Binder mutations against a DUF995 domain-containing protein

How can a small helical protein cover exposed aromatic rings while also satisfying the acidic and polar groups between them? That is the problem posed by this site on a DUF995 domain-containing protein from Burkholderiaceae. Rings favor burial, whereas polar groups need new partners when they lose their water.

The target sequence is: MIGVLLLAGAALAQTSPANKPIESTHRAGPNGLEGWIESYPFEDGQSYPTTLVIAQGRYVIRRIKGDPFVWRWMFWENGKQVAYQTGSLHFNLWCVLVDIPSGRELAHHDCYRELADDAPAWVKSLQDAR

The starting minibinder, 68 residues long, is: SSKRPLTESEAVEAIIALAGELFDQGKSLEEAEAAMARFREENPDLSPAVLGVMQQILESYGREVARR

All structures and outcomes here are model predictions, and none comes from an experiment. Every mutation is in the binder, and target residues are marked as such. Each mutant is made from and compared with the current lead, which at first is the starting design.

Can you tell me whether Ala35Glu, Ala49Ser and Ser60Asp together affect binding? They seem to: predicted binding weakens greatly. In the lead, Ala35 has no lasting target contact, Ala49 rests against target Tyr40 and Phe42, and Ser60 touches target Phe91 and hydrogen-bonds to target Asn92. The mutant cannot be placed reliably, so its contacts are unknown. An aspartate near target Asp67 might be repelled, but no single mutation can be blamed.

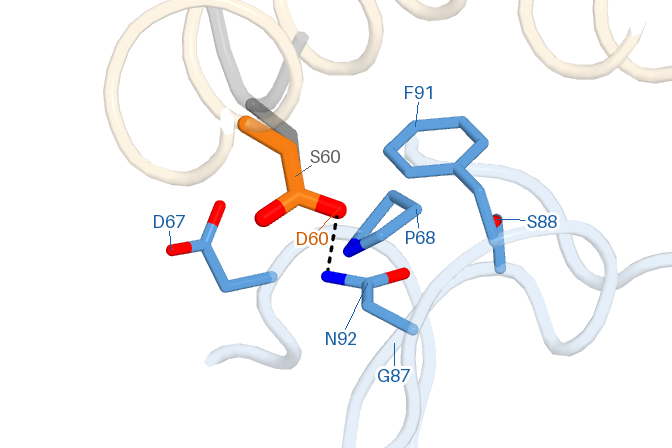
Ser60Asp is shown near target Asp67, Phe91 and Asn92, with the old side chain gray, the new one orange and target residues blue. In every panel, a dashed line is a polar contact in that particular model; the text follows the consensus of the predictions, so the two can differ.

Do Glu8Thr, Ser9His and Arg67Ile make this a weaker binder? Yes, it is predicted to be weaker. Positions 8 and 9 keep their backbone hydrogen bonds to target Asp44, but lose bonds to target Glu43 and Tyr48, along with the serine's side-chain bond to target Asp44. Ile67 gives up the arginine's contact with target Trp94. Losses at either end of the interface could be responsible.

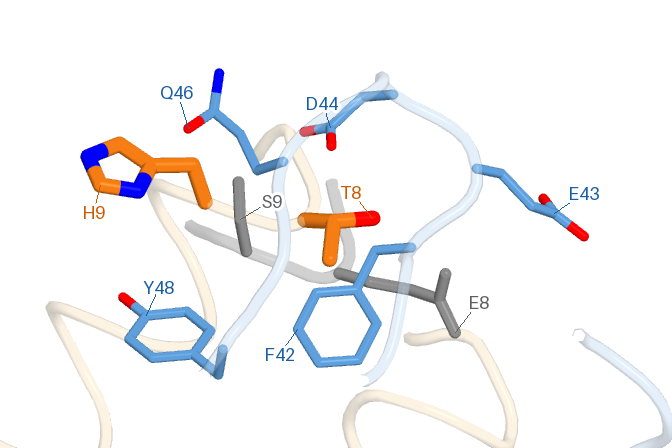
Glu8Thr and Ser9His are shown with target Phe42, Glu43, Asp44, Gln46 and Tyr48.

What is the predicted effect of Ala49Leu on binding? None. Leucine lies against target Tyr40 and Phe42, just as alanine does. Its extra carbons find no new partner, and the lead keeps alanine.

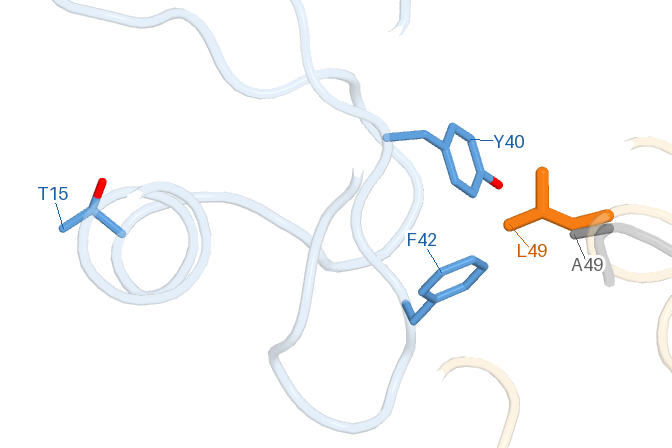
Ala49Leu appears beside target Tyr40 and Phe42.

Do Glu8Arg, Ile57Arg and Tyr61Glu affect how the binder holds the target? They seem to: modelled binding weakens sharply. In the lead, Glu8 meets target Phe42, Glu43 and Asp44, while Ile57 and Tyr61 both lean on target Phe91. No dependable arrangement emerges for the mutant. Placing two charges around that ring is a plausible cause, though the reversed charge at position 8 may contribute.

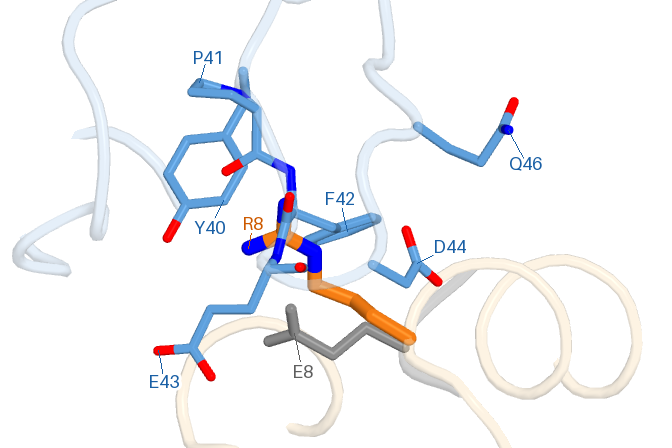
Glu8Arg is shown near target Phe42, Glu43 and Asp44, with the mutant laid onto the earlier design's pose.

Does Val12Met make this a weaker binder? No, it is predicted to be a stronger one. This position in the first helix sits against target Phe42 and Tyr48 with either side chain. Elsewhere, Val53 gains contact with target Phe69, while Glu13 loses its hydrogen bond to target Tyr48 and Ile57 leaves target Pro68. The longer, flexible methionine probably fits the rings better, helped by its polarizable sulfur. This mutant becomes the current lead.

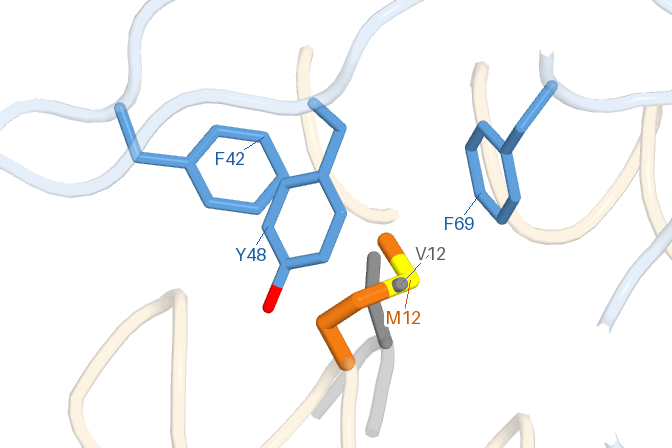
Val12Met is drawn with target Phe42, Tyr48 and Phe69.

What verdict describes the computed binding consequence of Ser60Lys? Decline, and a steep one. In the current lead, Ser60 on the third helix hydrogen-bonds to target Asn92 and to both the backbone and side chain of target Asp67. Lysine still touches target Asp67 and Phe91 but makes none of those bonds. A small hydroxyl apparently suits this spot better than a long cation, even beside an acid.

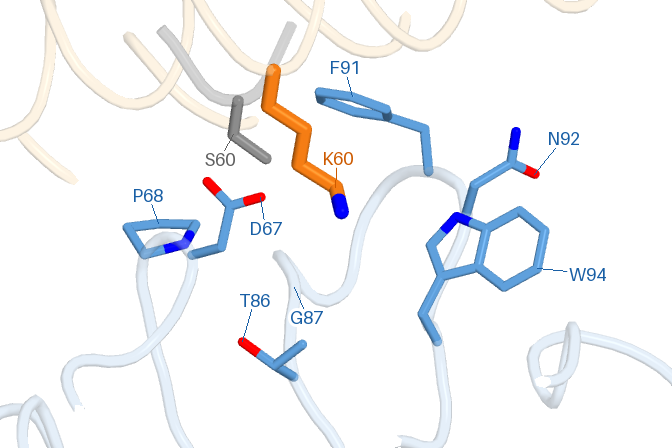
Ser60Lys is shown among target Asp67, Pro68, Phe91 and Asn92.

Is binding affected by Glu13Tyr, Ser60Asn and Arg67Lys? It seems so: predicted binding is far weaker. Position 13 only grazes target Tyr48 before and after. Asn60 keeps the bond to the backbone of target Asp67 but loses serine's other hydrogen bonds, and Lys67 scarcely reaches target Trp94, where arginine rests. The losses at position 60 echo the previous mutant, although their share cannot be separated here.

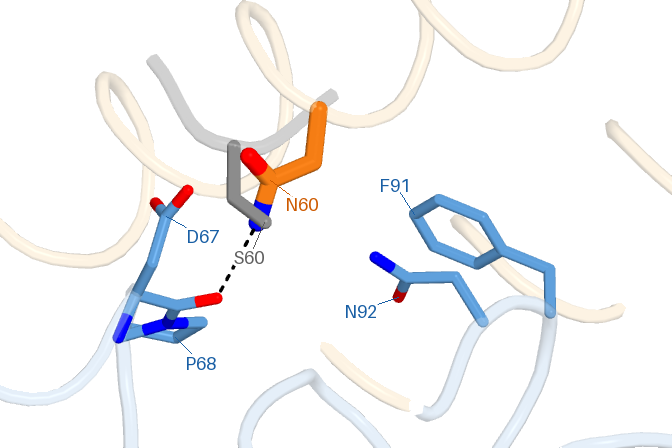
Ser60Asn appears with target Asp67, Pro68, Phe91 and Asn92.

Do Ile16Trp, Val50Leu and Val53Gln weaken the binder? Yes, greatly, according to the prediction. Ile16 touches target Phe69 and His90; tryptophan adds target Tyr48, Trp71 and Ser88, with a hydrogen bond to the last one's backbone. Leu50 meets target Phe42 more fully than valine does, and Gln53 keeps contact with target Phe42 and Phe69. The added contacts do not explain the decline. Crowding by tryptophan or burial of the polar glutamine might.

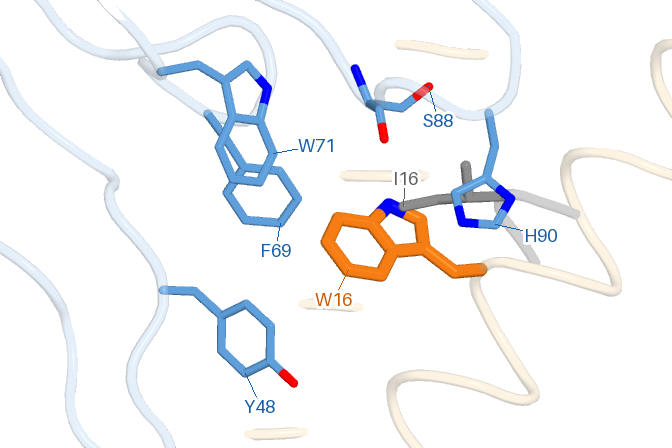
Ile16Trp is shown with target Tyr48, Phe69, Trp71, Ser88 and His90.

What does Phe23Leu mean for predicted binding? Decline, by a wide margin. Both side chains reach target Phe91 from the first helix, but in the mutant Ile57 and Ser60 lose touch with that ring, and Ser60 loses its bond to target Asn92. Added packing between Arg63 and target Asp67 does not compensate. Phenylalanine may hold the target ring where the third helix can also grip it.

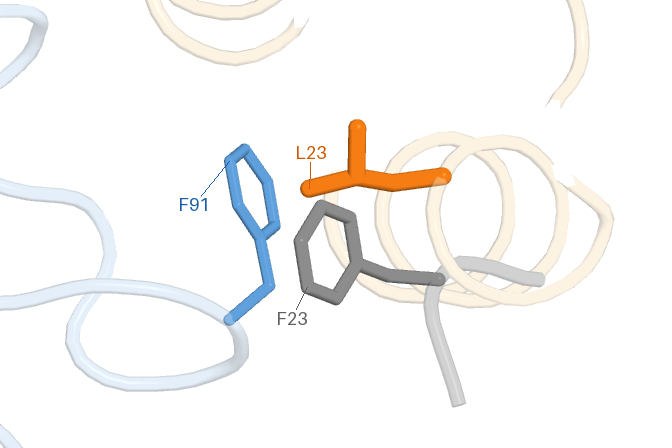
Phe23Leu is drawn beside target Phe91.

Can you tell me whether Glu64Lys affects binding? It seems to: computed binding weakens greatly. Glu64 lies against target Phe91 and hydrogen-bonds to target Asn92 and Trp94. Lysine forms a salt bridge with target Asp67 but loses both bonds. The binder shifts, and Ser60 parts from target Phe91 and Asn92. The target's amide and indole groups probably need a hydrogen-bond acceptor here, which lysine's side chain cannot supply.

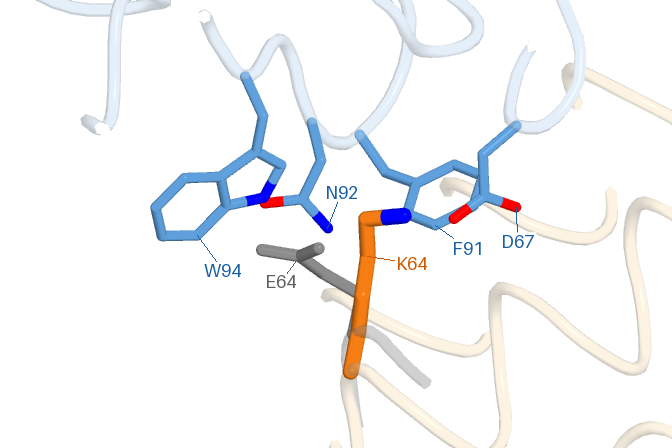
Glu64Lys is shown with target Asp67, Phe91, Asn92 and Trp94.

Does Arg67Tyr make this a weaker binder? Yes, weaker in the model. Near the end of the third helix, tyrosine rests on target Trp94 as arginine does. Farther away, Ala49 and Val53 lose target Phe42, while Gln56 gains target Pro68. Attraction between arginine's flat, charged group and the indole ring may be what is missing, though the contacts do not establish this.

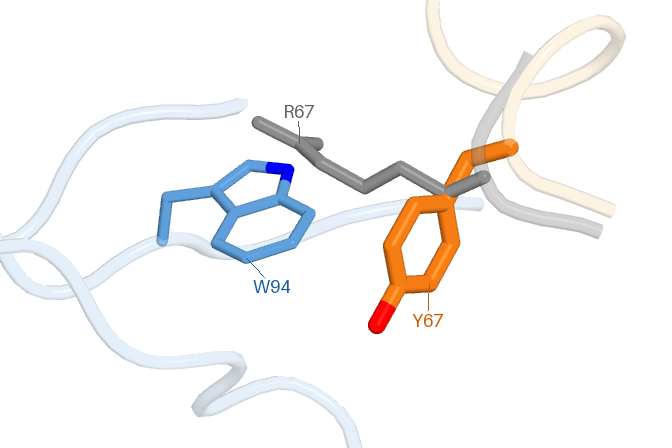
Arg67Tyr appears beside target Trp94.

What verdict sums up the expected binding effect of Ile16Glu? None. Glutamate keeps isoleucine's contact with target His90 and trades target Phe69 for packing and a hydrogen bond with target Tyr48. Ile57 picks up target Phe69, while Thr7 lets go of target Asp44. Gains and losses appear to cancel, and the current lead keeps Ile16.

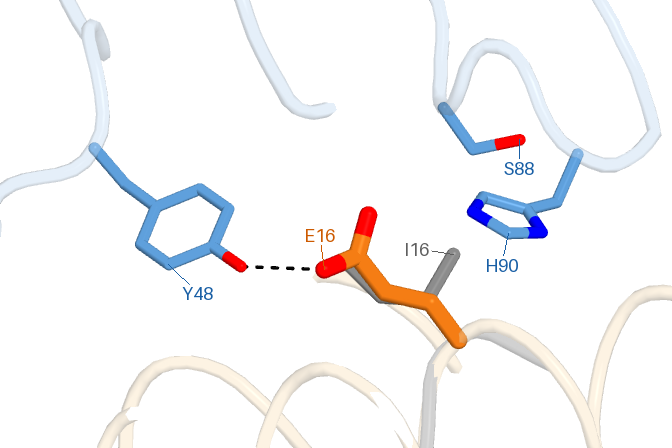
Ile16Glu is shown near target Tyr48, Ser88 and His90, with the old binder laid onto the new pose.

Do Glu13Phe, Glu64Arg and Arg67Ile alter binding? They seem to: predicted binding falls steeply. Phe13 loses glutamate's faint touch on target Tyr48, while Ile67 stays against target Trp94. Arg64 bonds to the backbone of target Phe91 and pairs with target Asp110, but nears the positive target Arg113 and forfeits the bonds to target Asn92 and Trp94. As with lysine, a new salt bridge seems a poor trade for those bonds, though the other mutations may share the blame.

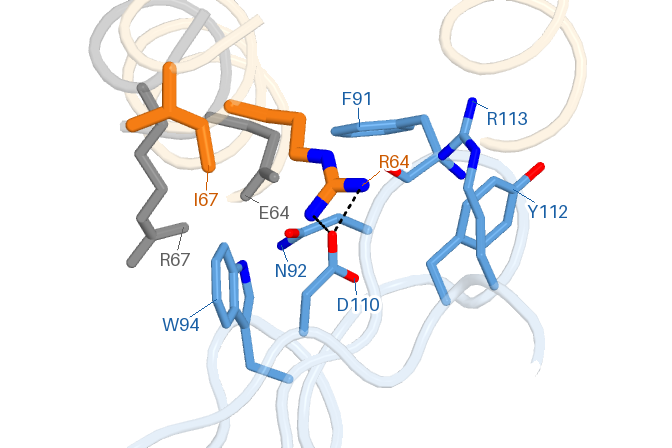
Glu64Arg and Arg67Ile are drawn with target Phe91, Asn92, Trp94, Asp110 and Arg113.

Do Ile16Leu, Gly52Asn and Val53Phe make this a weaker binder? No, the prediction is for a stronger one. Leu16 keeps contact with target Phe69 and His90 and adds a hydrogen bond from its own backbone to the histidine. Position 52 has no lasting target contact either way. Phe53 retains target Phe42 and Phe69 and extends to target Tyr40 and Thr50. Met12 now reaches target Phe69 too, while Ala49 leaves target Phe42. Fuller coverage of this aromatic patch is a likely explanation, but no one mutation can be credited. All three pass into the current lead.

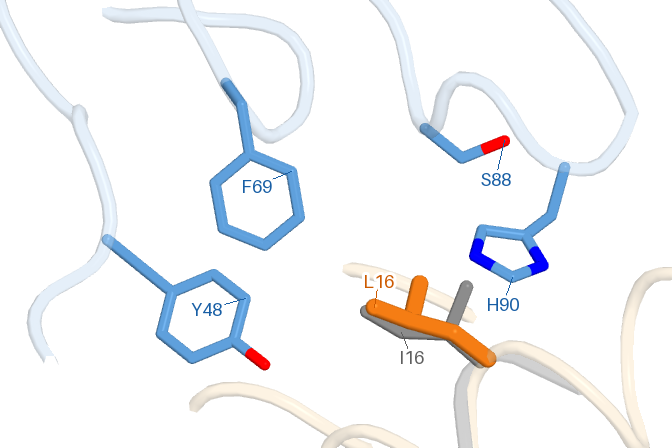
Ile16Leu is shown with target Tyr48, Phe69, Ser88 and His90.

What is the modelled binding consequence of Ile57Tyr? Decline. Isoleucine presses on target Phe91, whereas tyrosine meets target Pro68 and Phe69 instead. Glu13 regains its bond to target Tyr48, but Leu16 loses its bond to target His90, and Ser60 its packing against target Asp67. Uncovering part of target Phe91 may cost more than the new contacts return.

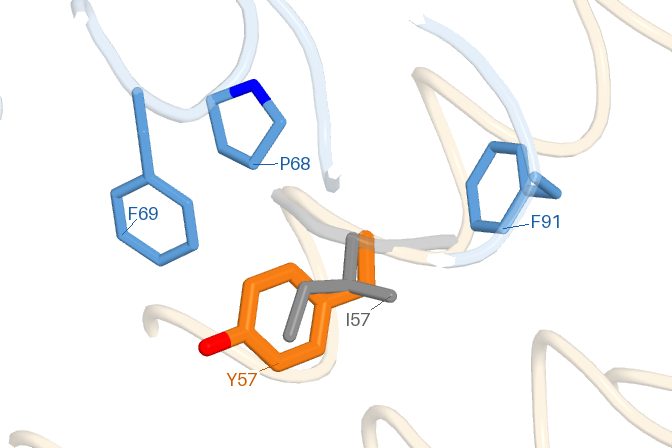
Ile57Tyr appears with target Pro68, Phe69 and Phe91.

Does Arg63Lys affect how the binder binds? It doesn't appear to in the prediction. Either side chain forms a salt bridge with target Asp67, which suggests that either cation will serve. Ser60 loses a hydrogen bond to that aspartate without evident cost. The current lead keeps arginine.

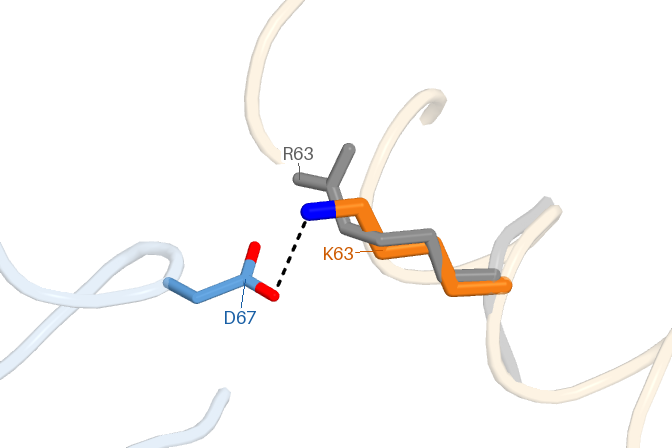
Arg63Lys is drawn beside target Asp67.

Does Asn52Gly make this a weaker binder? No, predicted binding is about unchanged. Neither residue at this third-helix position has a steady partner on the target. The reversal suggests that the earlier gain comes from Leu16, Phe53 or both. Asn52 stays.

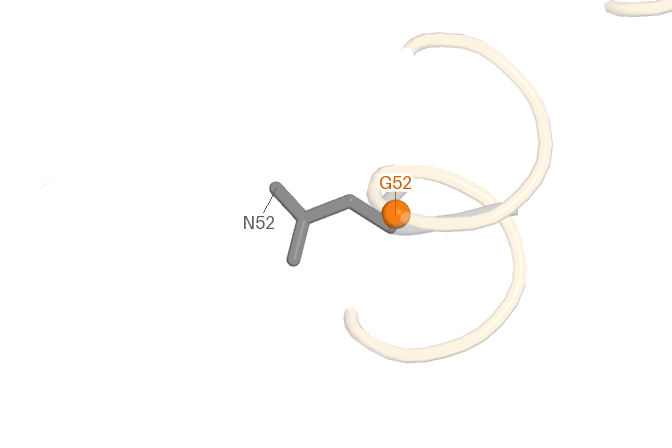
Asn52Gly is shown with no target residue near enough to be drawn.

Which design comes out best overall? It is the one carrying Val12Met, Ile16Leu, Gly52Asn and Val53Phe. It is predicted to bind far better than the starting design, and its interface is modelled with confidence.

Its sequence is: SSKRPLTESEAMEAILALAGELFDQGKSLEEAEAAMARFREENPDLSPAVLNFMQQILESYGREVARR

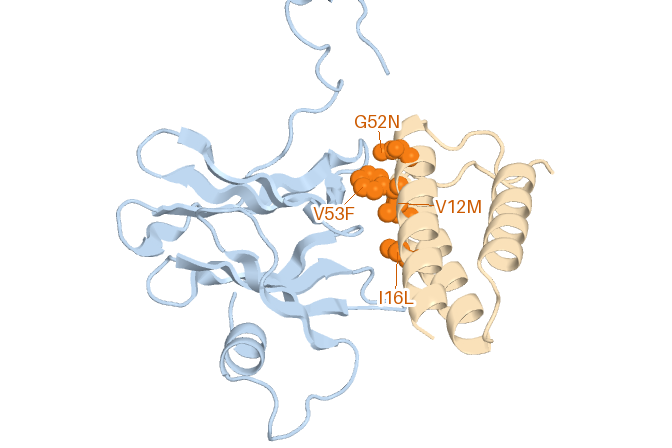
The whole final complex is shown with the target pale blue, the binder pale orange and the side chains that differ from the start as orange spheres.

What, then, does this target want from a binder? The predictions favor nonpolar cover for two aromatic patches. Met12, Leu16 and Phe53 together cover target Tyr40, Phe42, Tyr48, Phe69 and His90, although position 16 also tolerates glutamate. Ala19, Phe23, Ile57 and Tyr61 surround target Phe91, with phenylalanine preferred to leucine at 23 and isoleucine to tyrosine at 57.

Around those patches, the predictions favor well-placed polar groups: a small hydroxyl at 60 for target Asp67 and Asn92, a carboxylate at 64 for target Asn92 and Trp94, either cation at 63 for target Asp67, and arginine at 67 against target Trp94. Thr7, Glu8 and Ser9 hold target Asp44 through hydrogen bonds. The predictions argue against enlarging Ser60, reversing the charge of Glu64 or loosening the enclosure of target Phe91, even when the change brings a new contact or salt bridge.